# Designing a minibinder against MerD

The target is the HTH-type transcriptional regulator MerD from unclassified Betaproteobacteria.

Target sequence: MNAYTISKLARDSGFSAAVVHNYTQRGLLRPARCTPSGYRIYDIEALERLRLIQAGRKAGIPLAELEAICRALNEHDGVRLARSITAARSRITEVRAALDAFDGVLAALNRLPSAPNRERPPKVRGAVLTTHAI

Starting binder: GRHVSPDAYKFMLDQFKGNLSEAERREIESAFSEEERRLFEEFKRFARERGYRVGDGISEDEFKRLIEEFQRS

Structure prediction before any mutation:
Amino acid sequence: MNAYTISKLARDSGFSAAVVHNYTQRGLLRPARCTPSGYRIYDIEALERLRLIQAGRKAGIPLAELEAICRALNEHDGVRLARSITAARSRITEVRAALDAFDGVLAALNRLPSAPNRERPPKVRGAVLTTHAI
Amino acid sequence: GRHVSPDAYKFMLDQFKGNLSEAERREIESAFSEEERRLFEEFKRFARERGYRVGDGISEDEFKRLIEEFQRS
Repeated sequence: MNAYTISKLARDSGFSAAVVHNYTQRGLLRPARCTPSGYRIYDIEALERLRLIQAGRKAGIPLAELEAICRALNEHDGVRLARSITAARSRITEVRAALDAFDGVLAALNRLPSAPNRERPPKVRGAVLTTHAI
Repeated sequence: GRHVSPDAYKFMLDQFKGNLSEAERREIESAFSEEERRLFEEFKRFARERGYRVGDGISEDEFKRLIEEFQRS
């Protein structure tokens, strides 16, 4: 059975030791046990947890929402876990919609005519295609 | 120079202070990487050459000086 100090866990997960420590303090990560002299010993579940956190962060899920999932897992609280998953999936729906909308903007930009004498100024303020903000 | 992580530093300090039973020491040591375990053996040898032995009750100031010298070697 694999055992991990913070330094080994950080090395094998690709997180810094400082982040692993912070996640432990915040309750995203929990050691399997603490030794009488105060050493935190993690197991493979901790490594799997860090991979879950990394995937969620990469998908654009806020750390606070991942924290809620992790805490529900630690407490074996099925109701809170289901609620936290629903919140994260709603976030994913929002992100997908935003990505689709921006892809449409890029597609529209890609259809602009290419011409040597282009004098295409921004026109209507709300739908400006250049560097203007909405 | 040699890098010593905070948990490796604490572990070596605890060993030289005599704060760990053999069972606890073995458990903690097994949770470090192979590289770190080799580092621990090198440090113990370095310390022994300078008159320091595991479990003899080193002061924190003495340990700090010893490990800083080790890191520079």

Every structure and binding outcome here is a computed prediction, not a measurement.

## Round 1: N19Q + S33W

Problem: Binder loop residues N19 and S33 respectively graze target S37 and hydrogen-bond to target R11. Is N19Q + S33W a stronger or weaker candidate than the reference, our best design so far?

Solution: Much weaker, the prediction suggests, with no reliable pose. Tryptophan may be too bulky to stand in for serine's small hydroxyl.

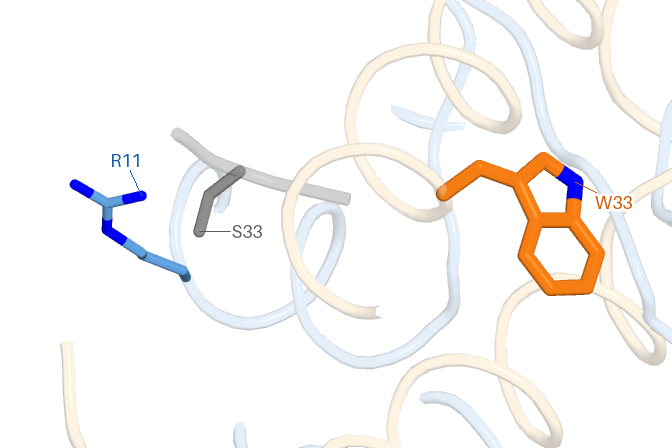
S33W near target R11, overlaid on the earlier pose, with the old side chain gray, the new orange and target residues blue. In every panel, a dashed line is a polar contact in that particular model; the discussion ignores those that don't recur across predictions.

## Round 2: L20I + F32L

Problem: In the binder's loops, L20 brushes target S37 and Y39, and F32 rests on target T5. Would you expect L20I + F32L to loosen the hold?

Solution: Yes, the predicted hold loosens, and the pose becomes uncertain. Both replacements stay hydrophobic, so shape may matter here.

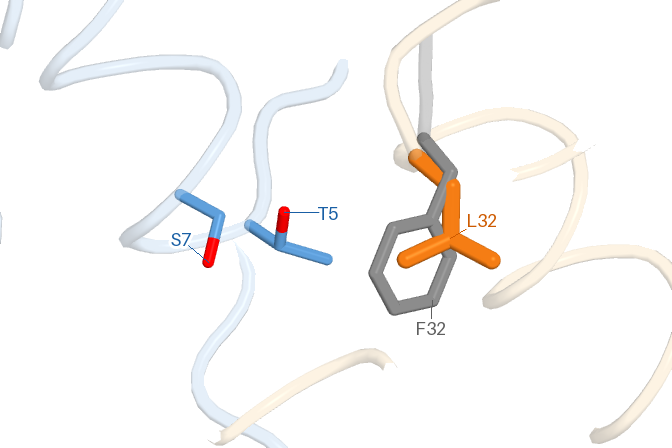
F32L beside target T5 and S7.

## Round 3: F11Y + D14G

Problem: On binder helix 1, F11 and D14 both lie against target Y39 and hydrogen-bond to it, F11 through its backbone. What does F11Y + D14G do to binding?

Solution: Predicted binding weakens sharply, leaving no trustworthy pose. Glycine removes a hydrogen-bond acceptor and may destabilize the helix, though tyrosine could also contribute.

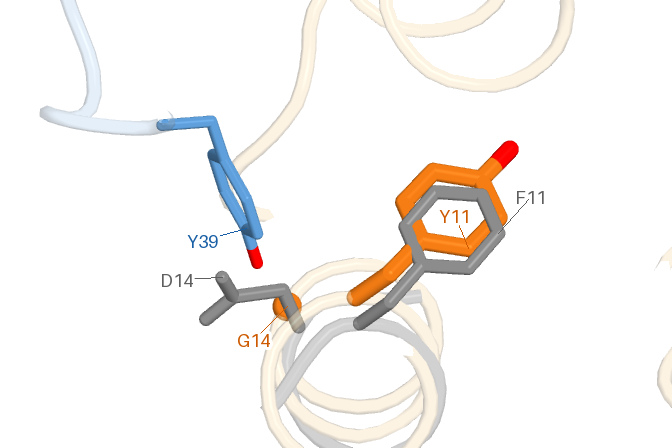
F11Y + D14G around target Y39.

## Round 4: D7E + I28F

Problem: Binder D7, on helix 1, hydrogen-bonds to target T5 and S7; I28, on helix 2, nestles against target T35 and Y39. Is D7E + I28F worth keeping?

Solution: No, predicted binding falls steeply, and the binder cannot be placed with confidence. Both side chains grow, perhaps overfilling closely fitted sites.

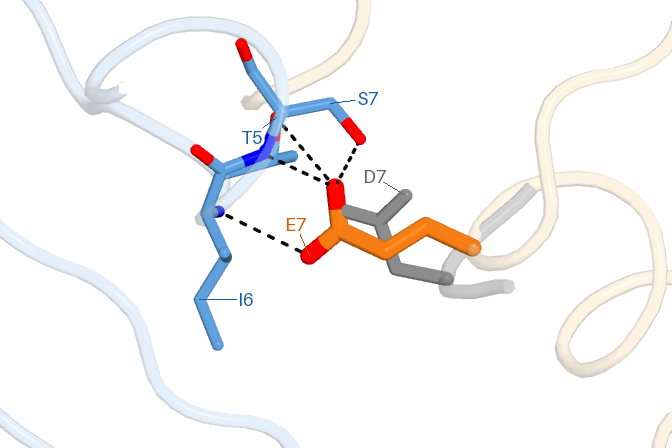
D7E beside target T5, I6 and S7.

## Round 5: L20V + E24D

Problem: Binder L20 skims target S37 and Y39. E24, on helix 2, lies along target T35, P36 and S37, hydrogen-bonding to both hydroxyl-bearing residues. Is L20V + E24D a stronger or weaker candidate?

Solution: Weaker, as modelled, without a dependable pose. Aspartate keeps the charge but may fall short of those hydroxyls; valine may share the blame.

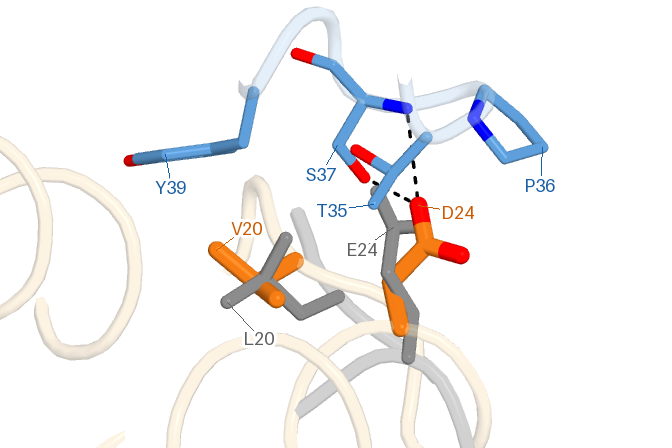
L20V + E24D with target T35, P36, S37 and Y39.

## Round 6: I28Y + S30V

Problem: On binder helix 2, I28 meets target T35 and Y39, while S30 just reaches target A3. Would you expect I28Y + S30V to loosen the hold?

Solution: Yes, greatly, in a prediction that yields no clear pose. As in round 4, an aromatic ring at 28 may crowd the interface, though neither is tested alone.

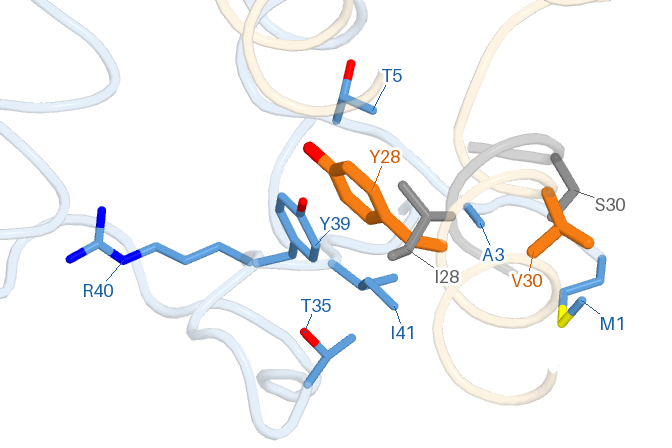
I28Y + S30V amid target residues including A3, T35 and Y39.

## Round 7: F11P + D14A

Problem: Binder F11 and D14 both press against and hydrogen-bond to target Y39. What does F11P + D14A do to binding?

Solution: Computed binding drops heavily, and no convincing pose emerges. Proline probably distorts helix 1, and alanine's side chain cannot hydrogen-bond.

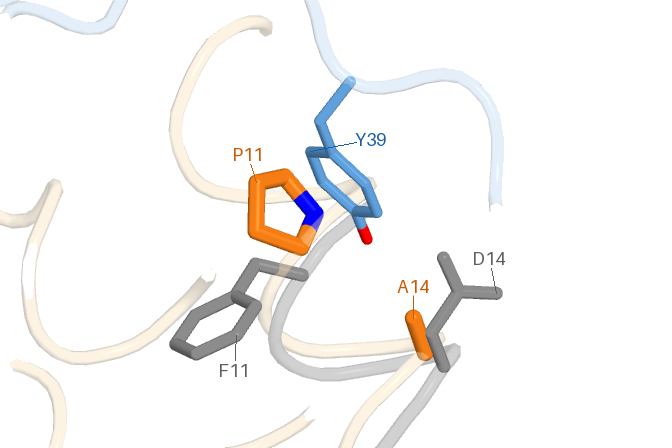
F11P + D14A near target Y39, overlaid on the earlier pose.

## Round 8: N19K + D61E

Problem: Binder N19 grazes target S37, and D61, on helix 4, has no consistent target contact. Is N19K + D61E worth keeping?

Solution: Yes, predicted binding improves greatly, and this becomes the reference. K19 still only grazes target S37 and E61 makes no lasting contact, so the contacts leave the gain unexplained, and neither replacement can take sole credit.

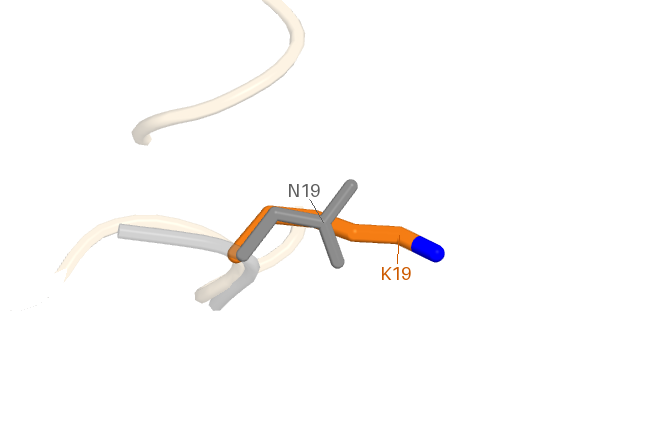
N19K, with no target residue near enough to draw.

## Round 9: K10A + E36N

Problem: Binder K10, on helix 1, hydrogen-bonds to target S37's backbone, lies against target Y39 and bonds to it through its own backbone. E36, on helix 3, hydrogen-bonds to target S7. Is K10A + E36N a stronger or weaker candidate?

Solution: Far weaker, by prediction, with the pose unresolved. Alanine likely cannot cover the tyrosine as lysine's long chain does, and asparagine removes a negative charge near target R11.

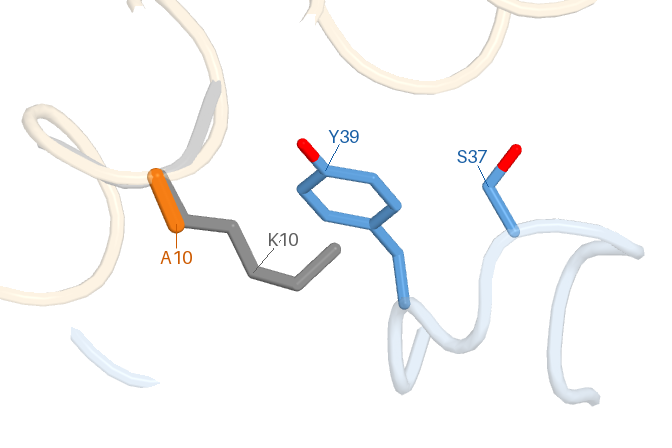
K10A near target S37 and Y39, overlaid on the earlier pose.

## Round 10: A31R + F32Q

Problem: Binder A31, ending helix 2, tucks against target A3, Y4 and I41 and forms a backbone-to-backbone hydrogen bond with target T5, on which binder F32 rests. Would you expect A31R + F32Q to loosen the hold?

Solution: Yes, the modelled hold is much looser and the pose unreliable. Arginine probably overflows alanine's niche, while glutamine gives up aromatic packing.

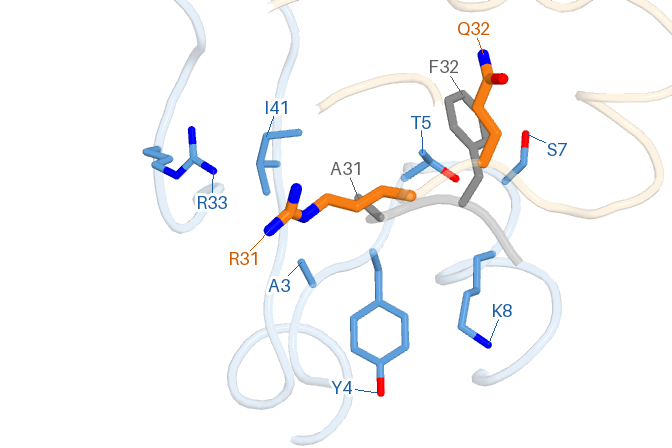
A31R + F32Q amid target residues including A3, Y4, T5 and I41.

## Round 11: E24M + E36V

Problem: Binder E24 hydrogen-bonds to target T35 and S37, and binder E36 to target S7. What does E24M + E36V do to binding?

Solution: It severely weakens predicted binding, giving no credible pose. Nonpolar side chains presumably leave those target hydroxyls without good partners.

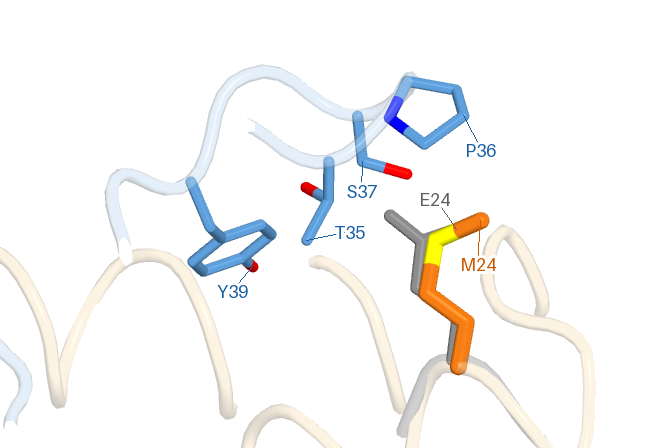
E24M beside target T35, P36, S37 and Y39.

## Round 12: L20V + S30Y

Problem: Binder L20 lightly touches target S37 and Y39, and binder S30 brushes target M1 and A3. Is L20V + S30Y worth keeping?

Solution: No, predicted binding declines. Binder Y30 hydrogen-bonds to target M1's backbone, and K19's backbone to target S37. However, V20 grazes only S37, and K10 stops packing against target Y39. The new bonds may not repay the looser fit around that tyrosine.

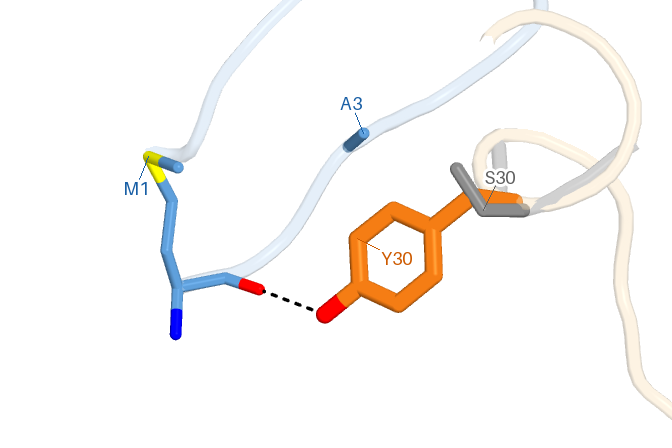
S30Y beside target M1 and A3.

## Round 13: E24Y + E35K

Problem: Binder E24 bonds to target T35 and S37, while E35, on helix 3, forms a salt bridge with target R11. Is E24Y + E35K a stronger or weaker candidate?

Solution: Much weaker in the prediction, which settles on no firm pose. Lysine likely repels the arginine, and tyrosine may fit glutamate's site poorly.

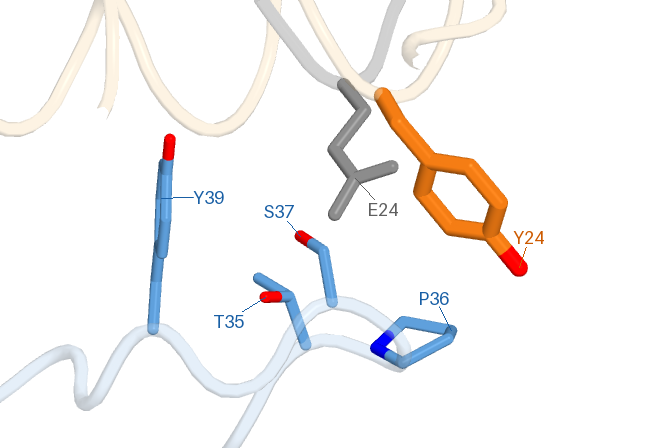
E24Y beside target T35, P36, S37 and Y39.

## Round 14: A31G + E35A

Problem: Binder A31 fits against target A3, Y4 and I41, and binder E35 pairs with target R11. Would you expect A31G + E35A to loosen the hold?

Solution: Yes, the computed hold loosens greatly. G31 keeps backbone bonding to target T5 but loses the packing. A35 makes no steady contact, and binder S33 also releases target R11. Backbone bonding apparently cannot offset these losses.

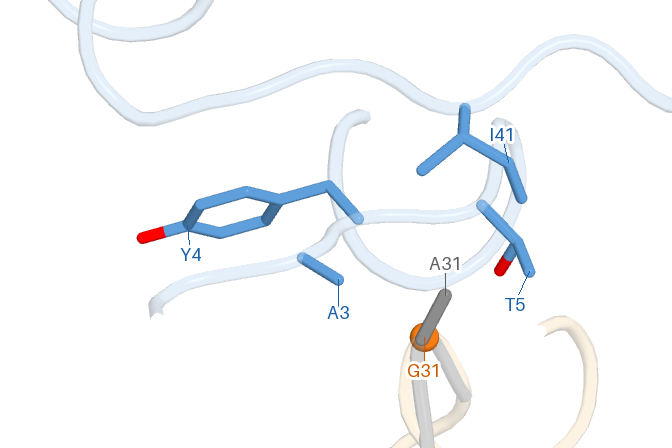
A31G with target A3, Y4, T5 and I41.

## Round 15: D7N + E36I

Problem: Binder D7 hydrogen-bonds to target T5 and S7 and to the backbone of I6 and S7. Binder E36 also bonds to target S7. What does D7N + E36I do to binding?

Solution: Predicted binding weakens sharply. N7 merely brushes those residues, I36 has no stable contact, and binder A31 slips off target I41. Asparagine swaps an acceptor oxygen for a donor group, probably a poor match for hydroxyls and backbone amides.

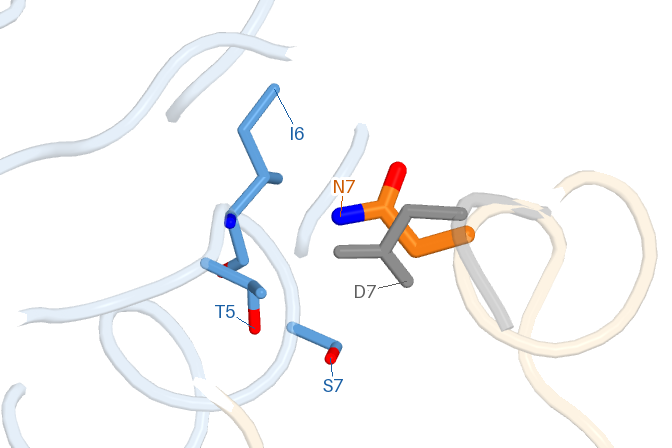
D7N beside target T5, I6 and S7.

## Round 16: E36D + R37Q

Problem: On binder helix 3, E36 hydrogen-bonds to target S7, while R37 has no regular target contact. Is E36D + R37Q worth keeping?

Solution: Yes, predicted binding improves, giving a new reference. D36 trades the bond to target S7 for a salt bridge with target R11, while Q37 makes no steady contact. The bridge may help, as may removing a nearby positive charge; their effects are not separated.

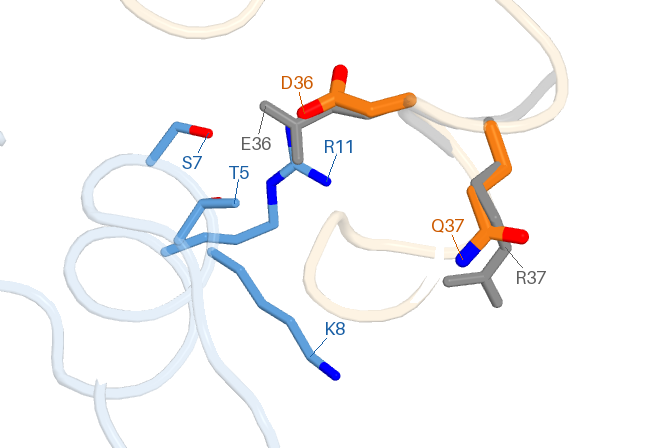
E36D + R37Q with target T5, S7, K8 and R11.

## Round 17: F11Y + D14E

Problem: Binder F11 leans on target Y39 and bonds to it through its backbone; binder D14 also hydrogen-bonds to it. Is F11Y + D14E a stronger or weaker candidate?

Solution: Far weaker, the prediction suggests. Both new residues pack against target Y39, and E14 hydrogen-bonds to it, but the backbone bonds from binder positions 10 and 11 vanish, along with K10's packing. The larger side chains may displace helix 1.

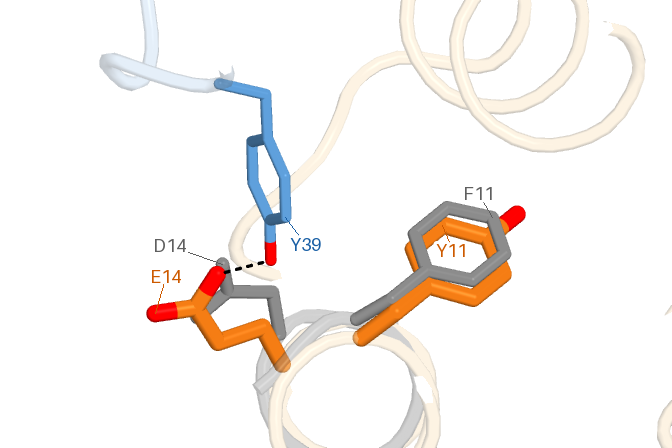
F11Y + D14E around target Y39.

## What MerD wants from a binder

The best design comes from round 16. It carries N19K + E36D + R37Q + D61E and is predicted to bind far better than the start, with a confidently modelled interface.

Final binder: GRHVSPDAYKFMLDQFKGKLSEAERREIESAFSEEDQRLFEEFKRFARERGYRVGDGISEEEFKRLIEEFQRS

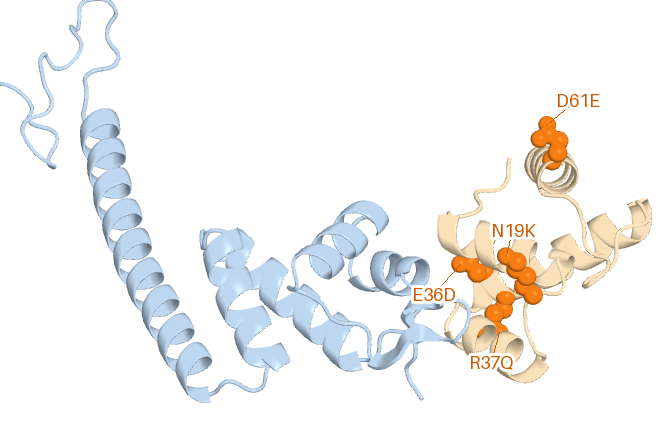
The final complex, with the target pale blue, the binder pale orange and changed side chains as orange spheres.

Because replacements come in pairs, single-position preferences remain inferences. The predictions favor enclosing target Y39 with the binder's long K10, aromatic F11, hydrogen-bonding D14 and aliphatic I28. They favor carboxylates of the right reach: binder D7 for target T5 to S7, and E24 for target T35 and S37. Binder E27 pairs with target R33, though it is never varied.

Target R11 appears to suit a small hydroxyl at binder position 33 and acids at 35 and 36. The target's N-terminal loop suits a small alanine at binder position 31 and phenylalanine at 32. Peripheral K19, Q37 and E61 accompany the gains without a clear contact role.

The predictions disfavor neutralizing or reversing the interface acids, adding bulk at binder positions 28, 31 or 33, changing L20, and accepting new contacts that disturb the fit around target Y39.